Designing a minibinder against a PEGA domain protein

The target is a PEGA domain protein from Aeoliella mucimassa.

Target sequence: MSKLVRSQKCRYIPGKWALAAVVTVAFALAGCQGGNGVTLSGKVTLDGQDVPNGRISFVPLGAGPTASARIEAGKYEVLISEVPLPANYLVRVSSMQPTGIMIKHPDAEGGQLAEEKEVIPAKYNTNSELTIELTSSMEPTWDIELTTDK

Starting binder: SEIEYYINYIYKLIREIEERKKPGDEDVVNEYYEMLMDIEKERDKVPPEEILRELKKLLRMVKNYLQ

Co-folded model of the target and the binder:
């Protein structure tokens, strides 16, 4: 297996161990091997309005893990760990909004639920056509503008 | 409708799991959301009683995990 080697600019320890610092060096860049996560963040809007709360999920079309995050105050932040790059992902967005009606089921413990309905169109939800390619050089911000139009 | 009730209940419970912020829960939350999406995707293609059966199975899974 390959060895960990790195040093940048350090005050030297006098003597022969200055070269050994080169061997154990480079924590300044990454800190550890195998930092494979992609952090992605942004805003989510529907017809120009912030999606106040909901969920965004990232489903791999190839290799990689599924990941998701909450949408809060129109914003999301997700970490997709251990993804071999580049990777193509299907993106699903969900936002359940209250209708103002209380519903009850005979078997429901505790009584009533506030009814909520999905407001995100199926083309971004159950039948999502929204995709993104993850790359090591991509911008960490991805704003998502959804529309109820076709 | 009864389908809408189960969908709402499942979403509520998944949200409760997520809000606990326990290590290891994230993968399970992702899986349950995707299972629910897959059931909802089939909603118009299969009889409603079959959808109800699948929703009840998923609800039981989520409740057992949360317990």
């Amino acid at each position: 297996m390959s060895k960990l080697v790195r040093s940048q600019k350090c005050r030297y320890i006098p003597g022969k161990w200055a070269l050994a610092a080169v061997v154990t060096v480079a924590f300044a860049l990454a800190g550890c091997q195998g930092g494979n996560g992609v952090t992605l963040s942004g805003k989510v809007t529907l017809d120009g309005q912030d999606v106040p709360n909901g969920r965004i999920s990232f489903v791999p079309l190839g290799a990689g893990p599924t990941a998701s995050a909450r949408i809060e105050a129109g914003k999301y932040e997700v970490l997709i760990s251990e993804v071999p790059l580049p990777a193509n992902y299907l993106v699903r967005v969900s936002s359940m909004q209250p209708t103002g009606i209380m519903i009850k089921h005979p078997d429901a413990e505790g009584g009533q639920l506030a009814e909520e309905k999905e407001v995100i169109p199926a083309k971004y939800n159950t039948n999502s056509e929204l995709t993104i390619e993850l790359t090591s050089s991509m911008e960490p911000t991805w704003d998502i503008e959804l529309t109820t139009d076709k | 409708s009864e389908i809408e009730y189960y969908i709402n209940y499942i979403y509520k419970l998944i949200r409760e799991i997520e809000e606990r912020k326990k290590p290891g829960d994230e993968d399970v939350v992702n899986e349950y959301y995707e299972m629910l999406m897959d059931i909802e995707k089939e909603r118009d293609k299969v009889p409603p009683e079959e959808i109800l059966r699948e929703l009840k199975k998923l609800l039981r899974m989520v409740k057992n995990y949360l317990q």

All structures and binding outcomes here are computed predictions, and none has experimental support.

1. The first variant put glutamate in place of Arg15, arginine in place of Glu18 and aspartate in place of Glu26 in the binder. On helix 1, Arg15 had formed a salt bridge with target Glu116, while Glu18 had paired with target Arg55 and lain against Arg70. Glu26, on helix 2, had only grazed target Ser68. The predicted outcome was a large loss of binding, so the starting design remained the incumbent. The variant could not be placed reliably on the target. Reversing the charges on both salt bridges was the likely trouble, although the mutations could not be judged separately here.

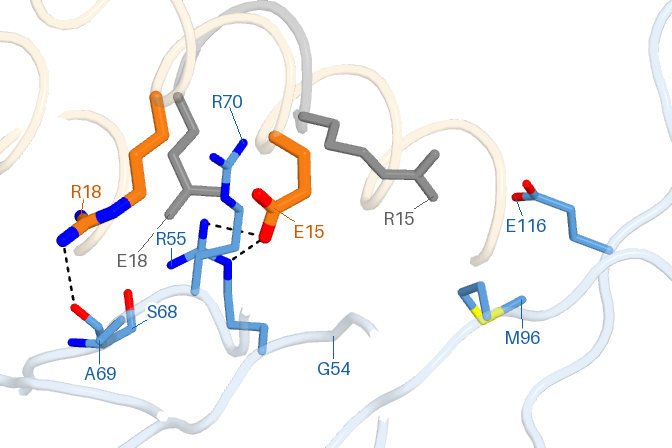
Arginine at 18 and glutamate at 15 near target Arg55, Arg70 and Glu116, with old side chains gray, new ones orange and target residues blue. These views use one predicted model apiece and draw its polar contacts as dashes; the text follows the consensus of the predictions, so the two can differ.

2. Histidine went in place of Asn8, a helix 1 residue that had rested on target Glu116 and hydrogen-bonded to its backbone. The predicted effect on binding was unfavorable, and the mutation was dropped. His8 kept the hydrogen bond and also reached target Met96 and Glu115, while helix 2 picked up contacts with target Ser57 and Thr66. These contacts did not explain the loss, a reminder that touching more of the target need not make a better interface.

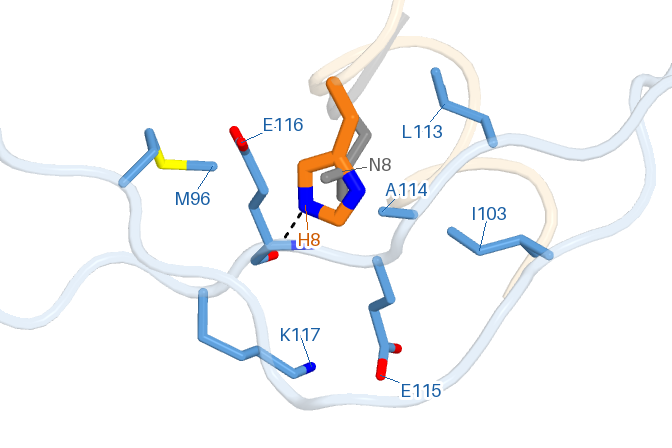
Histidine in place of Asn8, near target Met96, Glu115 and Glu116.

3. This variant had glutamate in place of Tyr33, whose ring on helix 2 had leaned on target Arg55. Taken on its own, the mutation appeared to disfavor binding in the model, and it was not kept. Glu33 formed a salt bridge with Arg55, and the binder shifted on the target. A broad aromatic face probably suited this strand surface better than a carboxylate, which is costly to strip of water even when it finds a partner.

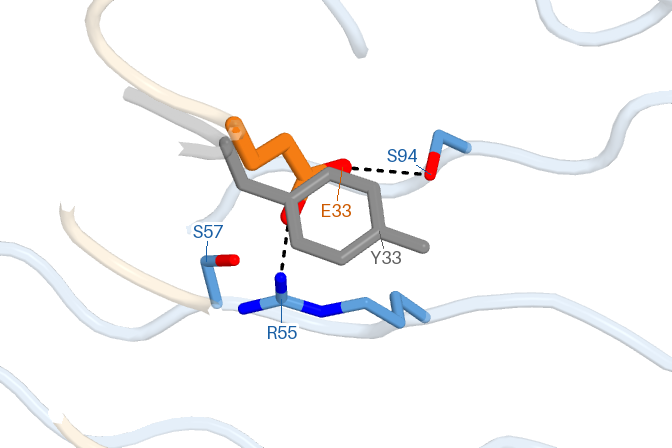
Glutamate in place of Tyr33, near target Arg55, Ser57 and Ser94.

4. Threonine went in place of Glu40 on helix 2, which had only brushed the target loop at Asn125 and Thr126. The variant was predicted to bind with about unchanged tightness, and the incumbent stayed. Thr40 made only a glancing contact with target Thr126. The position seemed too peripheral for its size or charge to matter much.

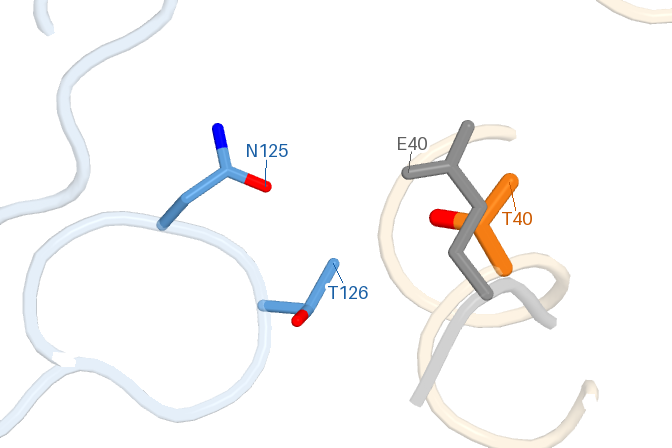
Threonine in place of Glu40, beside target Asn125 and Thr126.

5. Next came arginine in place of Asn8, the binder's hydrogen-bonding partner for the backbone of target Glu116. Applied to the incumbent, it was predicted to disfavor binding and was discarded. No dependable bound arrangement emerged, so there were no new contacts to interpret. A positive charge might look attractive beside target Glu115 and Glu116, but the long side chain may have been unable to reproduce asparagine's close fit to the backbone.

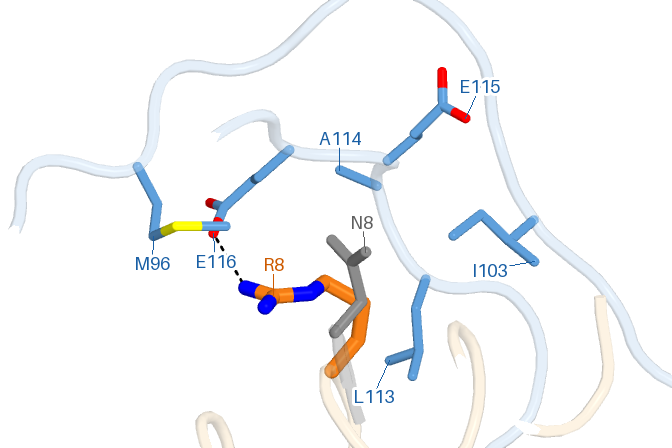
Arginine in place of Asn8, with target Ile103, Glu115 and Glu116.

6. Lysine went in place of Glu2, which sat at the start of helix 1 without any consistent target contact. The computed outcome was no real change in binding, and the incumbent was retained. Lys2 reached target Pro106, and the binder's Asn8 picked up target Leu113. A flexible side chain touching a loop at the rim probably contributed little.

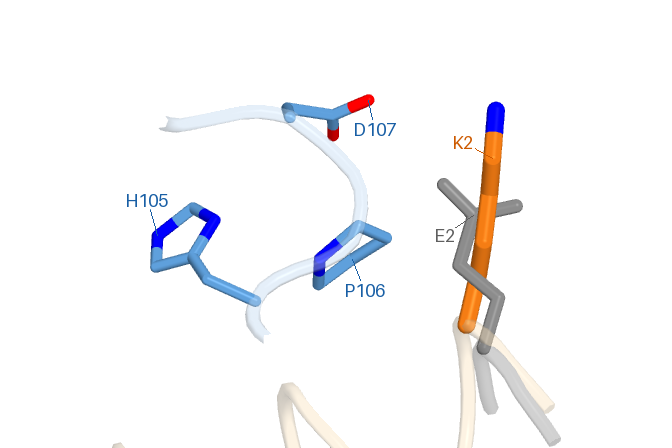
Lysine in place of Glu2, near target His105, Pro106 and Asp107.

7. Arginine in place of Glu18 was then tested alone, replacing the side chain that had bridged to target Arg55 and rested against Arg70. The predicted call was unfavorable, and Glu18 stayed. Arg18 still lay against target Arg70, but now set one positive charge beside another, and the salt bridge was gone. This basic patch appeared to want an acid. The loss was smaller than in variant 1, suggesting that the other mutations there had added to the damage.

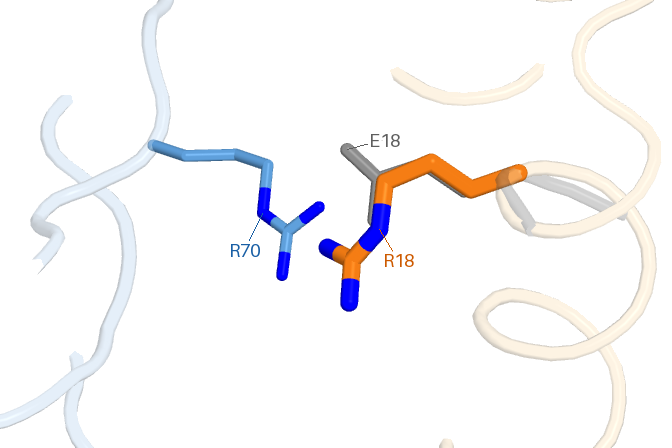
Arginine in place of Glu18, beside target Arg70, with the old binder overlaid on the new pose.

8. This variant carried serine in place of Asn8, which had both packed against target Glu116 and bonded to its backbone. By itself, the mutation appeared to weaken predicted binding, and it was set aside. Ser8 preserved the hydrogen bond but lost the packing. Together with the histidine result, this suggested that the bond alone was not enough and that the shape of the side chain also mattered.

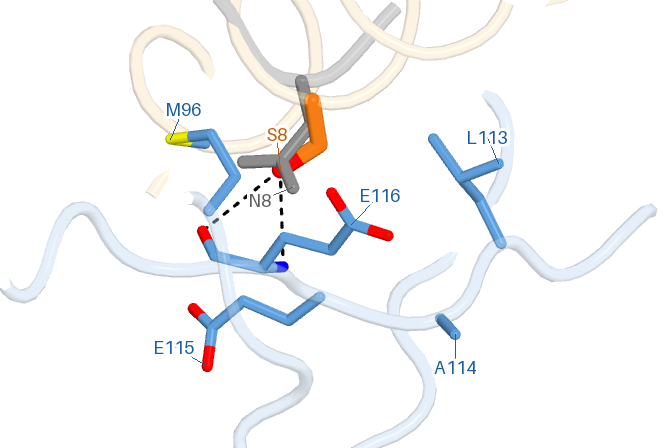
Serine in place of Asn8, near target Ala114, Glu115 and Glu116.

9. Phenylalanine went in place of Arg15, and glutamine in place of Glu34. Arg15 had paired with target Glu116, while Glu34, on helix 2, had hydrogen-bonded to target Ser57 and formed a salt bridge with Arg92. The variant was predicted to bind far more loosely and was rejected. The model found no convincing way to seat it. Removing a charge pair from each contacting helix plausibly unanchored the binder, though neither mutation could be blamed individually.

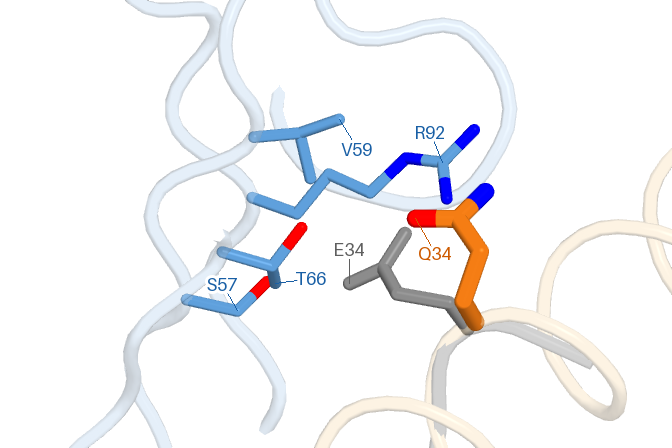
Glutamine in place of Glu34, near target Ser57 and Arg92, with the variant overlaid on the earlier design's pose.

10. Glutamine went in place of both Tyr5 and Asn8. On helix 1, Tyr5 had lain across target Ile103, Lys104, His105 and Leu113, and Asn8 had held the backbone of target Glu116. Applied to the incumbent, the pair was neutral for predicted binding and was not adopted. Gln5 touched target Lys104 and Pro106. Gln8 kept the backbone bond and packed against target Ile103, Glu115 and Glu116, while the binder's Tyr9 gained contacts from target His105 through Asp107. Either both mutations were tolerated or their effects canceled.

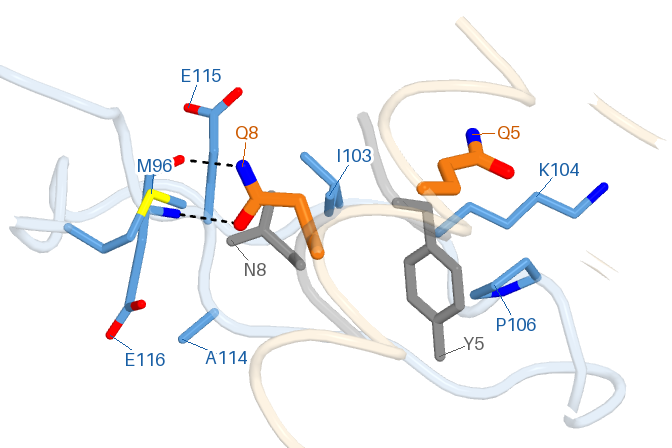
Glutamine in place of Tyr5 and Asn8, near target Ile103, Lys104, Pro106 and Glu116.

11. This variant had asparagine in place of Glu4 and alanine in place of Asn30. Glu4, on helix 1, had barely reached target Lys117, whereas Asn30, on helix 2, had hydrogen-bonded to target Arg55 and Ser68. The predicted outcome was a gain in binding, and the variant became the incumbent. Asn4 skimmed target Ile103, Ala30 skimmed target Ser68, and the binder's Tyr33 gained packing on target Ser57. A small, helix-favoring alanine may have let helix 2 settle better despite the lost hydrogen bonds, but neither mutation was tested alone.

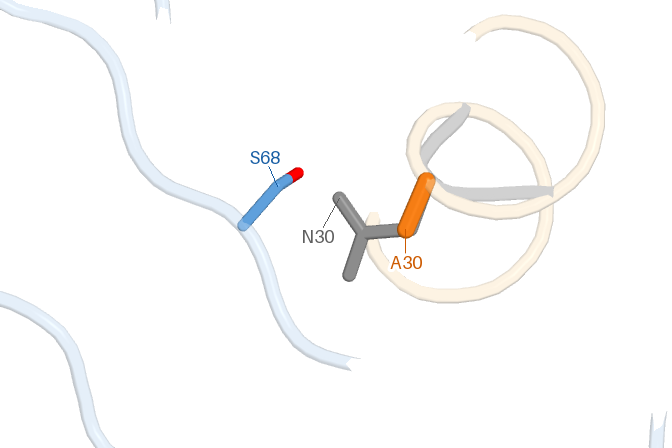
Alanine in place of Asn30, beside target Ser68, with the old binder overlaid on the new pose.

12. Aspartate went in place of Glu2, glutamine in place of Tyr5, and arginine in place of the binder's Lys57 on helix 3. Only Tyr5 had engaged the target steadily, covering Ile103 through His105 and Leu113 and bonding to the backbone of Gly111. The predicted effect on binding was favorable, and all three mutations were carried forward. Asp2 and Arg57 made no lasting target contact. Gln5 lay against target Lys104 and Pro106, and the binder's Tyr6 gained Pro106 too. Helix 1 may have fitted this loop better with less bulk at position 5, but that mutation was not isolated and had brought no net gain alongside Gln8 in variant 10.

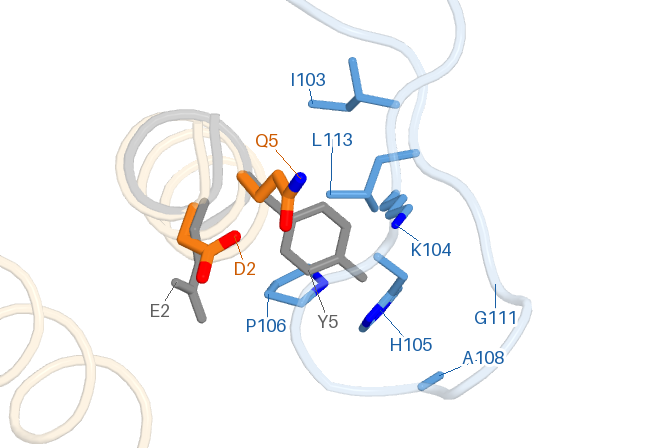
Glutamine in place of Tyr5 and aspartate in place of Glu2, near target Lys104, His105 and Pro106.

13. Glutamate went in place of Asn8, and aspartate in place of Glu19. In the incumbent, Asn8 had touched target Ile103 and bonded to the Glu116 backbone, while Glu19, further along helix 1, had paired with target Arg70. Taken together, the mutations appeared binding-neutral in the model, and the incumbent stood. Glu8 kept the backbone bond but brought its charge close to target Glu115. Asp19 kept the salt bridge, and the backbone of the binder's Arg15 gained a hydrogen bond to Arg70. Nearby, the binder's Gln5 traded target Lys104 for Ile103. Repulsion at position 8 may have offset a benefit elsewhere.

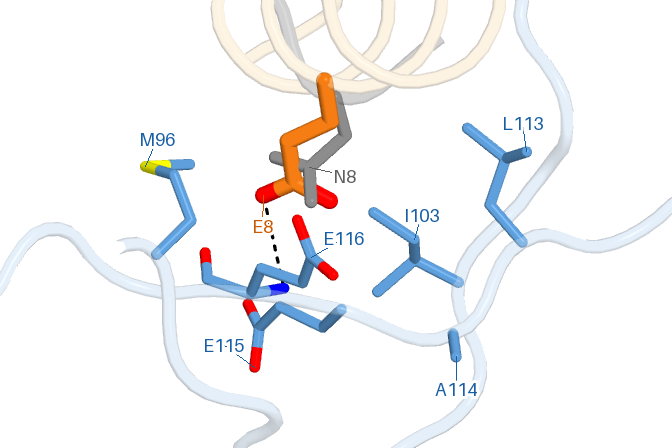
Glutamate in place of Asn8, near target Ile103, Glu115 and Glu116.

14. This variant had lysine in place of Tyr9, arginine in place of Glu34 and asparagine in place of Met37. Tyr9, on helix 1, had covered target His105, Pro106, Asp107 and Leu113. On helix 2, Glu34 had engaged target Ser57, Val59 and Arg92, and Met37 had rested on Arg92. The sequence was predicted to bind much more loosely and was discarded. Lys9 hydrogen-bonded to target His105 and touched Pro106, but lost Asp107 and Leu113. Arg34 touched target Val59 and Thr66 without the former hydrogen bond or salt bridge, and Asn37 stayed against target Arg92. A new salt bridge from binder Lys63 to target Glu109 did not make up the difference. Losing the acid at 34 was a suspect, as in variant 9, but so was losing the ring at 9.

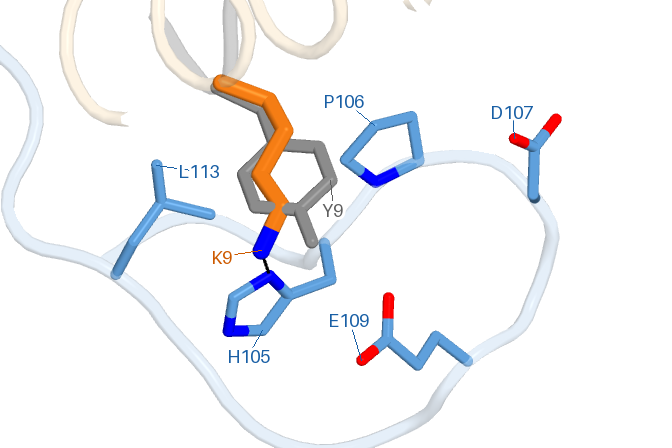
Lysine in place of Tyr9, near target His105, Pro106, Asp107 and Leu113.

15. Aspartate in place of Glu19 was then tried alone, shortening the acid that had paired with target Arg70. Applied to the incumbent, it was predicted to favor binding and was kept. The salt bridge survived, the binder shifted, and its Arg15 gained both packing against Arg70 and a backbone hydrogen bond to it. The shorter acid probably drew that arginine closer to helix 1. The result also implied that Glu8 had canceled this benefit in variant 13.

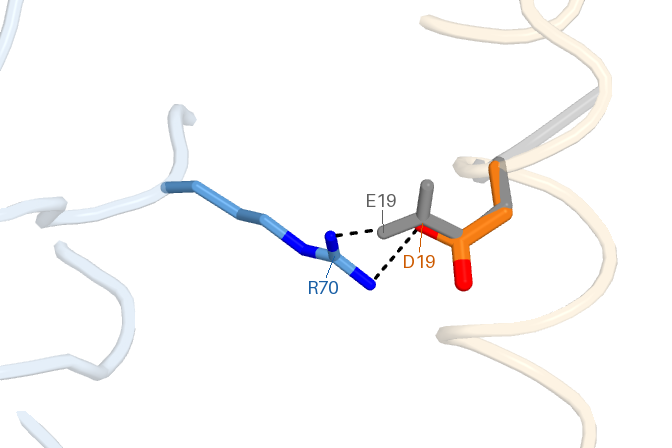
Aspartate in place of Glu19, beside target Arg70, with the old binder overlaid on the new pose.

16. Phenylalanine went in place of Tyr33, which by now lay across target Arg55, Ser57 and Ser94 and hydrogen-bonded to Ser94. The computed outcome was a gain in binding, making this the new incumbent. Phe33 kept the packing without the hydroxyl. As the pose adjusted, the binder's Tyr11 took over hydrogen bonding to target Ser94, and its Lys12 lost a bond to the backbone of target Ala114. Given the earlier glutamate result, the ring seemed to be what position 33 needed, with Ser94 served well enough from helix 1.

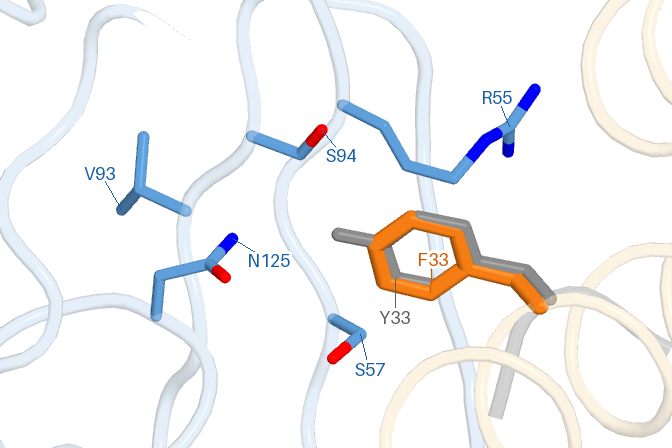
Phenylalanine in place of Tyr33, near target Arg55, Ser57 and Ser94.

17. Methionine went in place of Gln5, which had rested on target Lys104 and Pro106. The predicted call on binding was neutral, so glutamine stayed. Met5 touched the same residues. Elsewhere, the binder's Tyr9 bonded to target Asp107, and its Lys12 engaged target Glu116 and the Ala114 backbone, with no net benefit. Position 5 seemed to accept either a polar or a nonpolar side chain of this length.

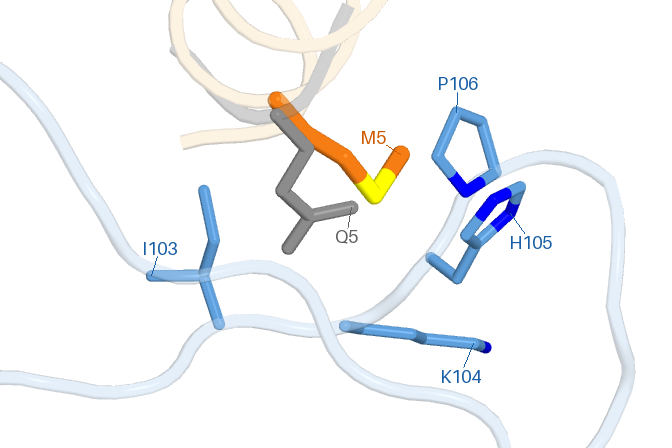
Methionine in place of Gln5, near target Lys104 and Pro106.

The best design overall was variant 16, which had a confidently modelled interface and was predicted to bind far better than the start. It carried Asp2, Asn4, Gln5, Asp19, Ala30, Phe33 and Arg57.

Final binder: SDINQYINYIYKLIREIEDRKKPGDEDVVAEYFEMLMDIEKERDKVPPEEILRELKRLLRMVKNYLQ

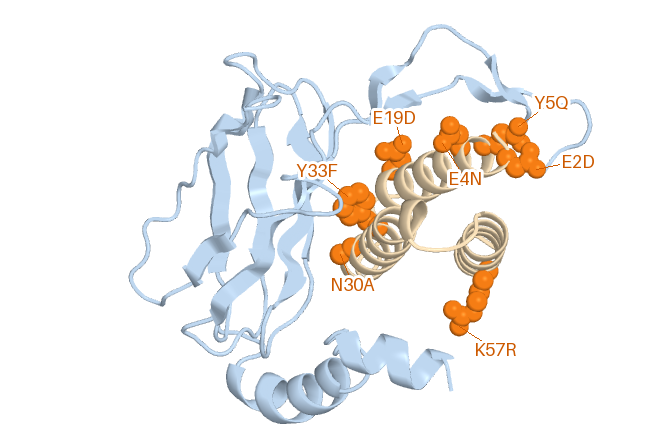
The final complex, with the target pale blue, the binder pale orange and the side chains that differ from the start as orange spheres.

The predictions favored a binder that met the target's arginines with acids: Glu18 for Arg55 and Arg70, the shorter Asp19 for Arg70, and Glu34 and Asp38 for Arg92. In the opposite direction, binder Arg15 paired with target Glu116. Of these, only positions 18 and 19 were tested singly, and 38 was never changed.

They also favored a nonpolar ring at binder position 33, lying over target Arg55, Ser57 and Ser94, and asparagine at 8 for the Glu116 backbone, with glutamine a possible substitute. Binder Tyr6 and Tyr9 covered the loop around target Pro106, Tyr11 met target Ser94 and Met96, and Met37 rested on target Arg92. Alanine at 30 and glutamine at 5 belonged to improved designs, though neither earned individual credit, while positions 2 and 40 appeared forgiving.

The predictions argued against a positive charge at 18, glutamate at 33, and histidine, arginine, serine or probably glutamate at 8. Every variant that removed the native charge at 15 or 34 fared much worse, always alongside other mutations. Extra contacts alone were a poor guide, and the clearest single gains came from trimming a side chain while keeping its charge or its ring.